The target is the U6 snRNA-associated Sm-like protein LSm5 from Magnoliopsida.

Target sequence: MSHNPSQLLPAELIDRCIGSKIWVIMKGDKELVGTLKGFDVYVNMVLEDVTEYEITAEGRRITKLDQILLNGNNIAILVPGGSPDPE

Starting antibody Fv, numbered sequentially along each chain: VH: QVQLVQSGAEVKKPGASVKVSCKASGYTFERSMMHWVRQAPGQGLEWMGRINTRSGDTKYAPRLQDRVTMTRDTSTSTVYMELSSLRSEDTAVYYCASNSILDDYWGQGTTVTVSS VL: DVVMTQSPLSLPVTLGQPASISCKSSQSLVNSFGQTALNWFQQRPGQSPRRLIYQGSNRDPGVPDRFSGSGSGTDFTLKISRVEAEDVGVYYCLQTLQLPRLFGQGTRLEIK

Structure prediction before any mutation:
């Protein structure tokens, strides 16, 4: 059954974010903001120019990373263009 | 089928500037970070910086940030690297590269020779 | 900055024999997801660099299985189980943990 070309599938919405910042809220205490480079059918993602926010016993830790590969199973929420401290 | 095609060789005098182009084809231009890497004769690879082709955001190597400028033109799928105040030490082959965990594409290299 | 130190810088090898190249980083290249931010590149004479290994040990498509990467933390090794004539060139490690990206100095592999 073919999909209606005037509707966007969720993967097409994510695909339109390639090259743009995306906020990824992980299962657990981690959140990421990075440039989406690509993803697969399981929504495993490659992010570039990444800022990682992690809650630790000593408070919020912020780490800068060049590139990461995210396992799709560990993602809870995707927010195109957002960040933990939105305006 | 992905290609990164760079502009031709350049000969420059000390103090001049050079602008090298890198035209991408075979993929969606706005989906990549474009890196520039140079290699002096007989020497290793030196990362110069990168540009987000969609946003235009740049990051440069600290050693070069005062002299390097990277820009892009989405209408022609082309990235430019300009290096100013050239010195003989800037004689090198300059490569553009689209590399990430997912891919590894390099241009053919552009030889820039700086001599009096 | 994360500095990379490669050894040896020159590596003459008899055809068909193994080769081993070491790369050491000034800090751990393992991120909080357990991933190793270390790539290996090959540059054949007169050619652009080509990635062989990403994330420490994964071969890129089309890279022969005689190439393998290993190590973790700060110590990394690229091995060629049996050197062939087409393996002549310079090999570089690159850290991709953080910017600026820094390459090792390169190891020139030659057939003796």
């Amino acid at each position: 059954m073919s999909h209606n070309p005037s509707q966007l599938l969720p993967a097409e919405l994510i695909d339109r974010c390639i090259g743009s910042k995306i906020w990824v809220i992980m299962k657990g205490d981690k959140e990421l903001v990075g440039t989406l480079k690509g993803f697969d059918v399981y929504v495993n993602m490659v992010l570039e120019d990444v800022t990682e926010y992690e809650i630790t016993a000593e408070g919020r830790r912020i780490t800068k990373l060049d590139q990461i590969l995210l396992n799709g199973n560990n993602i809870a929420i995707l927010v195109p263009g957002g960040s933990p401290d939105p305006e | 089928q992905v290609q990164l095609v760079q502009s031709g060789a350049e000969v420059k005098k000390p103090g001049a500037s050079v602008k090298v182009s890198c035209k991408a084809s075979g993929y969606t231009f706005e989906r990549s970070m474009m890196h520039w890497v140079r290699q002096a004769p007989g020497q290793g690879l030196e990362w110069m910086g990168r540009i987000n082709t969609r946003s235009g955001d740049t990051k440069y190597a600290p050693r070069l940030q005062d002299r390097v400028t990277m820009t892009r033109d989405t209408s022609t799928s082309t990235v430019y690297m300009e290096l100013s105040s050239l010195r003989s030490e800037d004689t090198a082959v300059y490569y553009c590269a689209s590399n990430s965990i997912l891919d590894d594409y390099w241009g053919q290299g552009t030889t820039v020779t700086v001599s009096s | 900055d994360v500095v990379m130190t490669q050894s040896p810088l020159s590596l003459p090898v008899t055809l068909g024999q193994p080769a081993s190249i070491s790369c050491k980083s000034s800090q751990s290249l393992v991120n909080s997801f357990g991933q190793t931010a270390l790539n290996w590149f090959q540059q054949r004479p007169g050619q652009s660099p080509r990635r062989l290994i990403y994330q420490g040990s994964n071969r890129d498509p089309g890279v022969p299985d005689r190439f393998s990467g290993s190590g973790s933390g700060t110590d990394f090794t690229l091995k060629i189980s049996r050197v062939e004539a087409e393996d002549v060139g310079v090999y570089y490690c690159l850290q991709t943990l953080q910017l600026p990206r820094l390459f090792g100095q390169g190891t020139r592999l030659e057939i003796k």

All structures and outcomes here come from computed predictions, not from measurements.

## VL R101L

VL R101, in CDR-L3, forms a salt bridge with target D66. Do you predict a gain, a loss or no change from R101L?

Result: A large predicted loss. The mutant has no reliable pose, probably because leucine cannot pair with the aspartate's charge. The starting design remains the parent sequence.

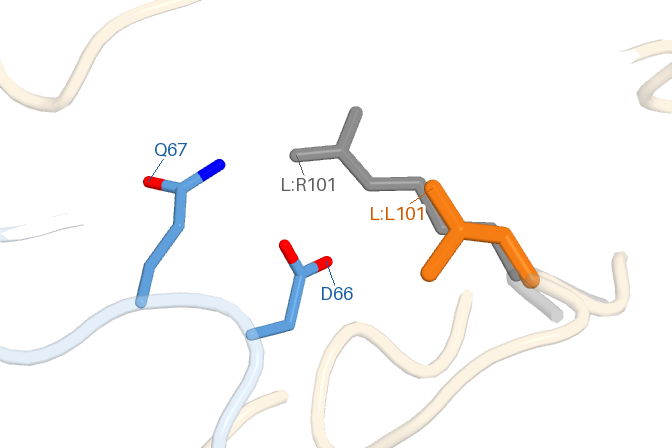
VL R101L, overlaid on the parent pose near target D66 and Q67, with the old side chain gray, the new one orange and target residues blue. Only one of the repeated predictions is pictured each time, with dashes for its possible hydrogen bonds; the text follows the consensus of the predictions, so the two can differ.

## VL S32L+F33G+Q98H

In CDR-L1, S32 hydrogen-bonds to target K30 and E52, and F33 rests against target K30, L32, I68 and L70. In CDR-L3, Q98 grazes target K64 and D66. How would a binder carrying S32L+F33G+Q98H fare against the parent sequence?

Result: Likely far worse. The model cannot place it with confidence. Stripping an aromatic ring from a hydrophobic patch is a plausible cause, though any of the mutations could contribute.

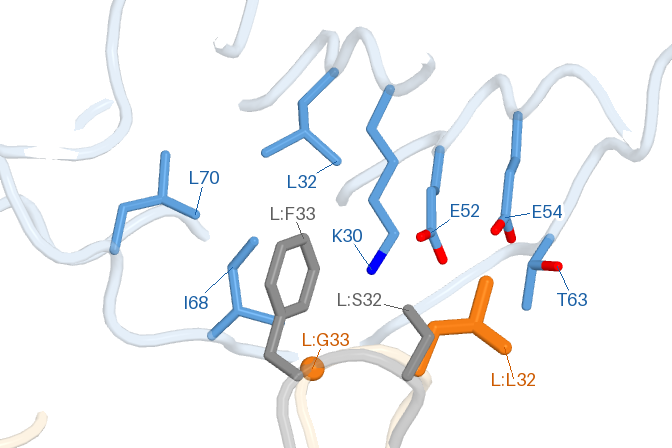
VL S32L+F33G, overlaid on the parent pose near target K30, L32, E52, I68 and L70.

## VH L102V + VL S32R

VH L102, in CDR-H3, lies against target K37, G38 and V46, while VL S32 hydrogen-bonds to target K30 and E52. Would L102V+S32R make a stronger or weaker binder?

Result: Much weaker, by prediction, with no dependable pose. Valine may fall short of the leucine's contacts, or arginine may crowd a site suited to serine.

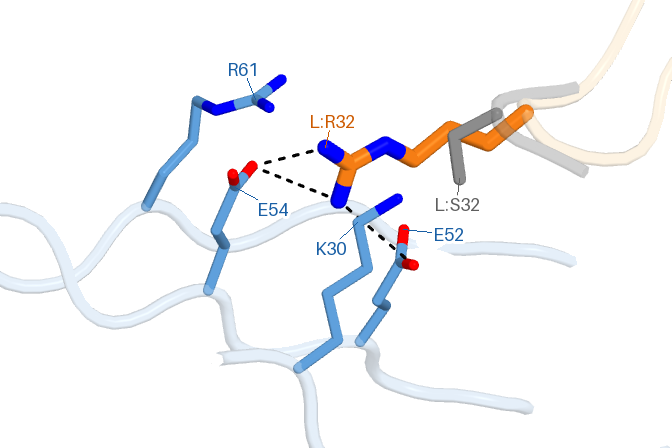
VL S32R near target K30, E52, E54 and R61.

## VL Q35N

VL Q35, in CDR-L1, touches target L69 and hydrogen-bonds to its backbone. Is predicted binding preserved, improved or reduced following Q35N?

Result: Improved in the model, so this mutant becomes the parent sequence. Asparagine keeps both interactions and adds contact with target I68. VL F33 trades target K30 for M26, E52 and L65, while VH R54 loses its bond to the target R16 backbone. The shorter amide may let CDR-L1 settle closer to the target strand.

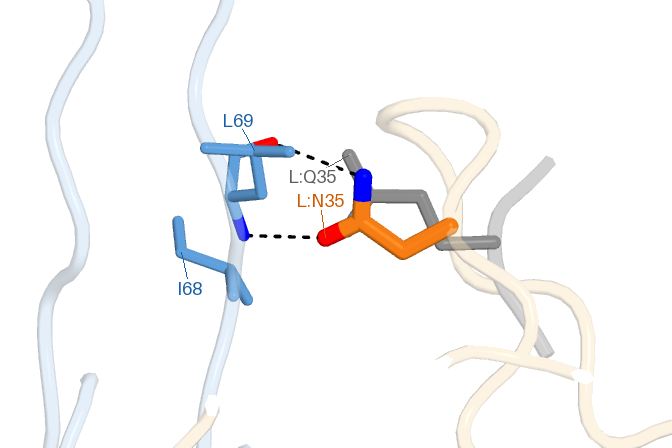
VL Q35N beside target I68 and L69.

## VH R54K + VL L97F+L99Y

VH R54, in CDR-H2, touches target G19 and hydrogen-bonds to target S20 and the I18 backbone. In CDR-L3, L97 contacts target L65 and pairs backbones with target D66, which VL L99 also touches. Should R54K+L97F+L99Y be expected to gain binding?

Result: No, predicted binding is about the same, and the parent sequence stays. The new residues keep those contacts, and VL Y99 adds a hydrogen bond to target D49. That may be offset as VL S32 loses its backbone bond to target K30 and VL Q55 leaves target L69.

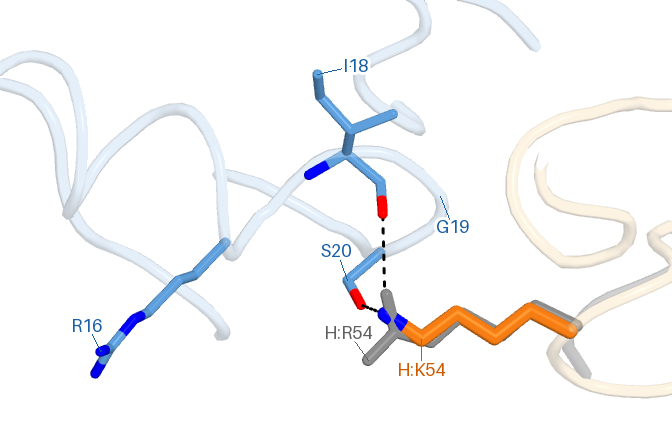
VH R54K beside target R16, I18, G19 and S20.

## VH E30Y + VL N35I

VH E30, in CDR-H1, only brushes target G19. VL N35 contacts target I68 and L69 and bonds to the latter's backbone. Gain, loss or no change from E30Y+N35I?

Result: A large predicted loss, with no convincing pose. Isoleucine's side chain cannot hydrogen-bond to the target strand, a likely cost, although the tyrosine may also matter.

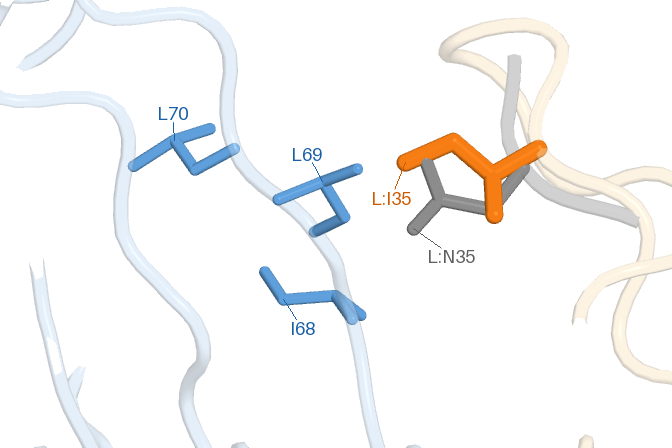
VL N35I, overlaid on the parent pose near target I68, L69 and L70.

## VL N31D+F33R

In CDR-L1, N31 skims target L65, Q67 and I68, while F33 nestles among target M26, L32, E52, L65, I68 and L70. Were the binder to carry N31D+F33R, how would it compare with the parent sequence?

Result: Likely far worse. Its placement becomes uncertain. Both mutations bring charge to a mostly hydrophobic surface, where shedding water is probably costly.

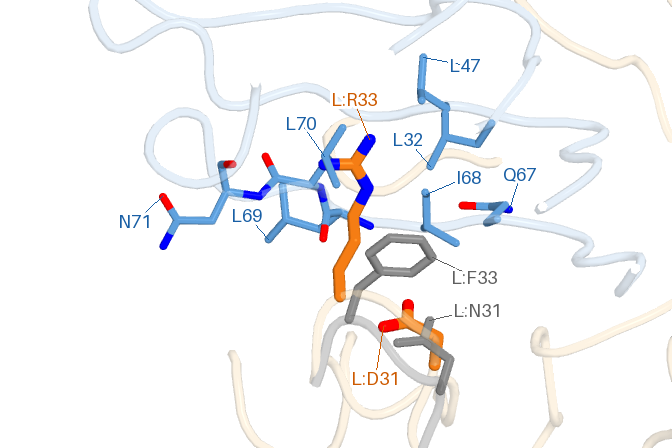
VL N31D+F33R, overlaid on the parent pose near target L32, Q67, I68 and L70.

## VH E30G+M34L

In CDR-H1, E30 scarcely reaches target G19, and M34 makes no consistent target contact. Would you call E30G+M34L a stronger or weaker binder?

Result: Stronger, as modelled, and both mutations are carried forward. VH G30 only grazes target I18 and G19, and VH L34 has no consistent contact. Yet hydrogen bonds appear from VH S32 to target K37, and from VH N52 and R54 to the backbones of target G19 and R16, respectively. The benefit seems indirect, perhaps through loop shape, and neither mutation can claim it alone.

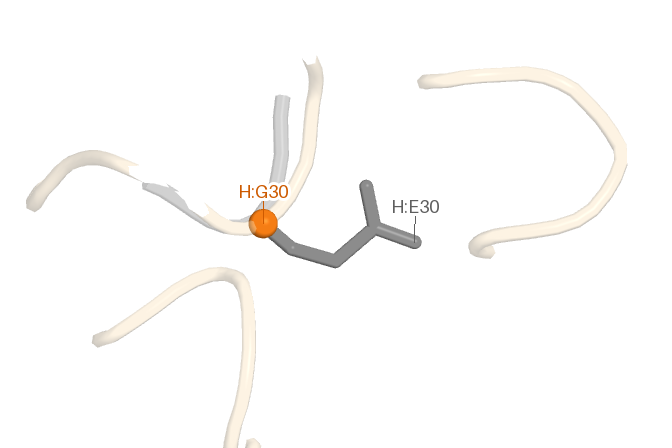
VH E30G, with no target residue close enough to draw.

## VL N35Y+L97D

VL N35 sits against target I68 and L69, bonding to the L69 backbone. VL L97 touches target L65 and pairs backbones with target D66. Is predicted binding preserved, improved or reduced by N35Y+L97D?

Result: Greatly reduced in the prediction, which finds no reliable pose. Tyrosine may be too bulky for the asparagine's place, and aspartate is a poor partner for target L65.

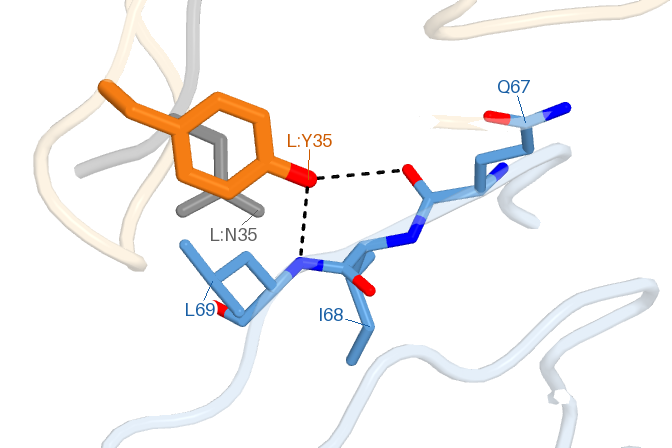
VL N35Y near target Q67, I68 and L69.

## VH G30A

VH G30 makes only glancing contact with target I18 and G19. Should G30A count as a predicted gain-of-binding mutant?

Result: No, it is predicted to lose binding. Alanine still brushes target I18, but the bond from VH S32 to target K37 disappears. This suggests that glycine's backbone freedom helps position CDR-H1.

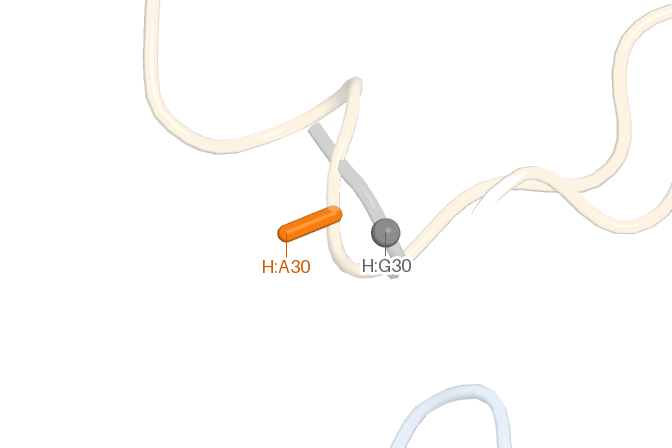
VH G30A, with no target residue near enough to show.

## VH R54K + VL L97F+L99Y on the current parent

The parent sequence now includes VH E30G+M34L. VH R54 touches target G19 and bonds to target S20 and the R16 and I18 backbones. VL L97 contacts target L65 and D66, and VL L99 touches target D66. Gain, loss or no change from R54K+L97F+L99Y here?

Result: A predicted gain, giving a new parent sequence. The new residues keep the same contacts, and VL F33 loses target L65, so the contacts do not explain the improvement. The same mutations are neutral without VH E30G+M34L, so their value appears to depend on the surrounding sequence.

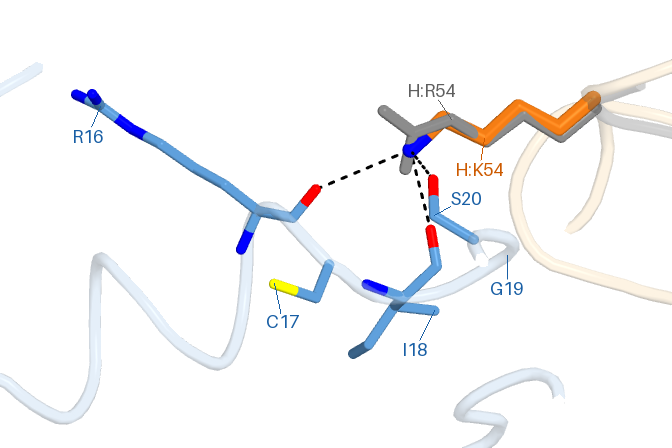
VH R54K beside target R16, C17, I18, G19 and S20.

## VH R31H+I101S + VL Y99H

VH R31, in CDR-H1, forms a salt bridge with target D15 and touches target I18. VH I101, in CDR-H3, presses against target V46, Q67, I68 and L69, with a backbone bond to Q67. VL Y99 rests on target D66. How would R31H+I101S+Y99H fare against the parent sequence?

Result: Likely far worse. VH H31 keeps target I18 but loses the salt bridge, while VH S101 and VL H99 retain only faint contacts. VH S32 also loses target K37. New contacts from VL S32, F33 and T96 apparently cannot replace the lost charge pairing and hydrophobic packing.

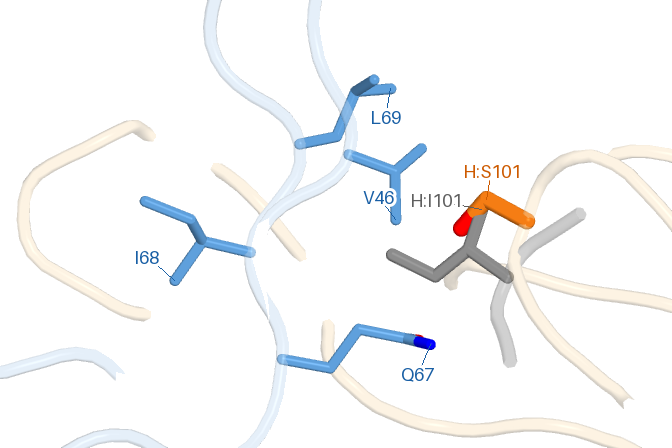
VH I101S near target V46, Q67, I68 and L69.

## VH N52S+S100Y

VH N52, in CDR-H2, hydrogen-bonds to the target G19 backbone, and VH S100, in CDR-H3, lies against target K37. Would N52S+S100Y give a stronger or weaker binder?

Result: Much weaker in the model, with no trustworthy pose. Serine may be too short to reach the backbone, or tyrosine too large to fit beside target K37.

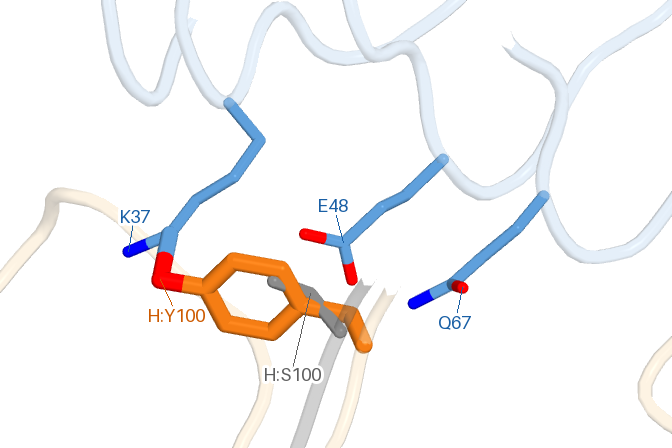
VH S100Y near target K37, E48 and Q67.

## VH S98N + VL S32L+F97L

VH S98, in CDR-H3, grazes target K37. VL S32 hydrogen-bonds to target K30 and E52, and VL F97 contacts target L65 and the D66 backbone. Is predicted binding preserved, improved or reduced following S98N+S32L+F97L?

Result: Sharply reduced, as computed. VH N98 and VL L97 keep the earlier contacts, while VH M33 gains target D49 and VL F33 regains target L65. VL L32 touches target E52 and T63 but loses both hydrogen bonds, making it the likeliest cause, though it is not tested alone.

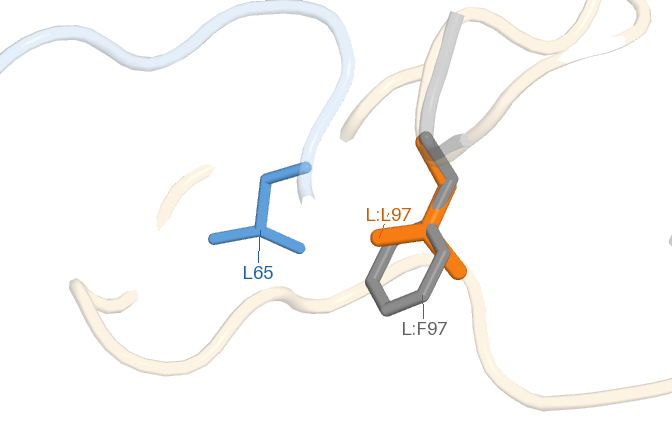
VL F97L beside target L65.

## VH R50N

VH R50, in CDR-H2, forms a salt bridge with target D49. Should R50N be expected to gain binding?

Result: No, predicted binding falls. Asparagine makes no lasting target contact. VH K59 takes over the salt bridge, VH N99 gains a backbone bond to target Q67, and VL F33 touches target L65, but these seem an incomplete substitute for the arginine.

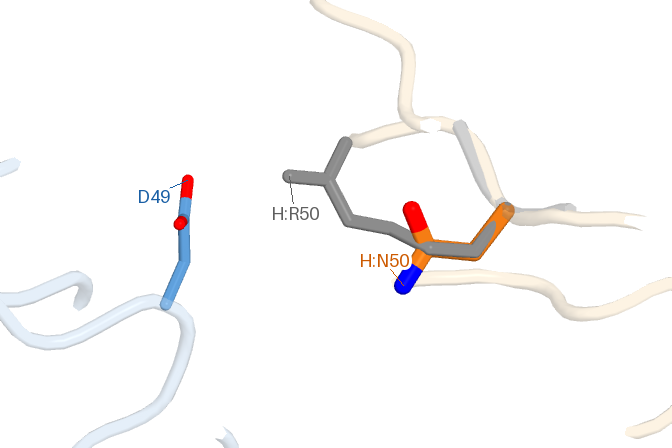
VH R50N beside target D49.

## VL F97Y

VL F97 leans on target L65 and pairs backbones with target D66. Gain, loss or no change from F97Y?

Result: Essentially no predicted change, so the parent sequence stays. Tyrosine keeps both interactions, and its hydroxyl seems to add nothing.

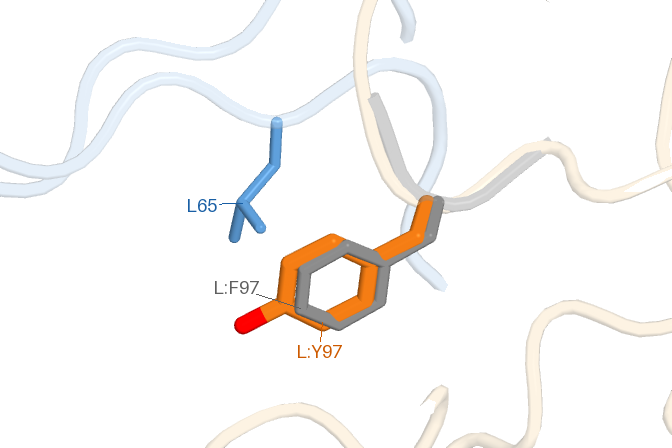
VL F97Y beside target L65.

## The final design and what the target wants

The best design carries VH E30G+M34L+R54K and VL Q35N+L97F+L99Y. It is predicted to bind far better than the start, with moderate confidence in its modelled interface.

Final sequence: VH: QVQLVQSGAEVKKPGASVKVSCKASGYTFGRSMLHWVRQAPGQGLEWMGRINTKSGDTKYAPRLQDRVTMTRDTSTSTVYMELSSLRSEDTAVYYCASNSILDDYWGQGTTVTVSS VL: DVVMTQSPLSLPVTLGQPASISCKSSQSLVNSFGNTALNWFQQRPGQSPRRLIYQGSNRDPGVPDRFSGSGSGTDFTLKISRVEAEDVGVYYCLQTFQYPRLFGQGTRLEIK

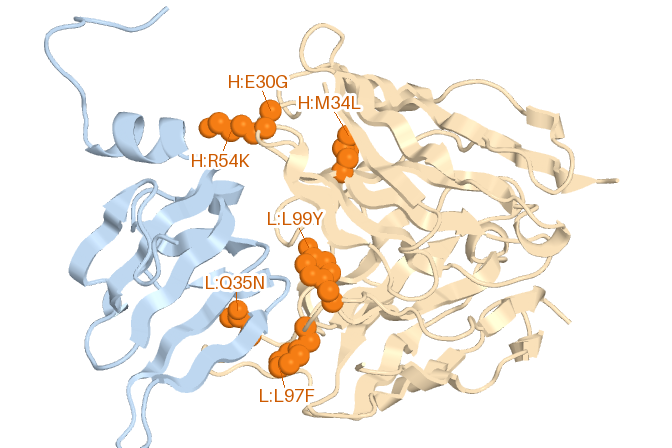
The whole final complex, with the target pale blue, the binder pale orange and side chains that differ from the start as orange spheres.

The predictions favor large hydrophobic side chains against the target's strands: VH I101 and L102 around target V46, and VL F33 on target M26, L32, I68 and L70. They also favor complementary charges, with VH R31, VH R50 and VL R101 meeting target D15, D49 and D66, respectively, and VH D103 meeting target K37. Among these, single mutations isolate the value of only VH R50 and VL R101.

Compact polar residues appear to suit VL 32, VL 35 and VH 52, where they supply hydrogen bonds, and glycine is preferred to alanine at VH 30. There is more latitude at VH 54, where arginine and lysine make the same contacts, and at VL 97, where leucine, phenylalanine and tyrosine all cover target L65.

The predictions argue against removing the salt bridges. On the less direct evidence of combined mutations, they also discourage shrinking the hydrophobic anchors, adding charge at VL 31, 33 or 97, and placing bulky residues at VL 32, VL 35 or VH 100.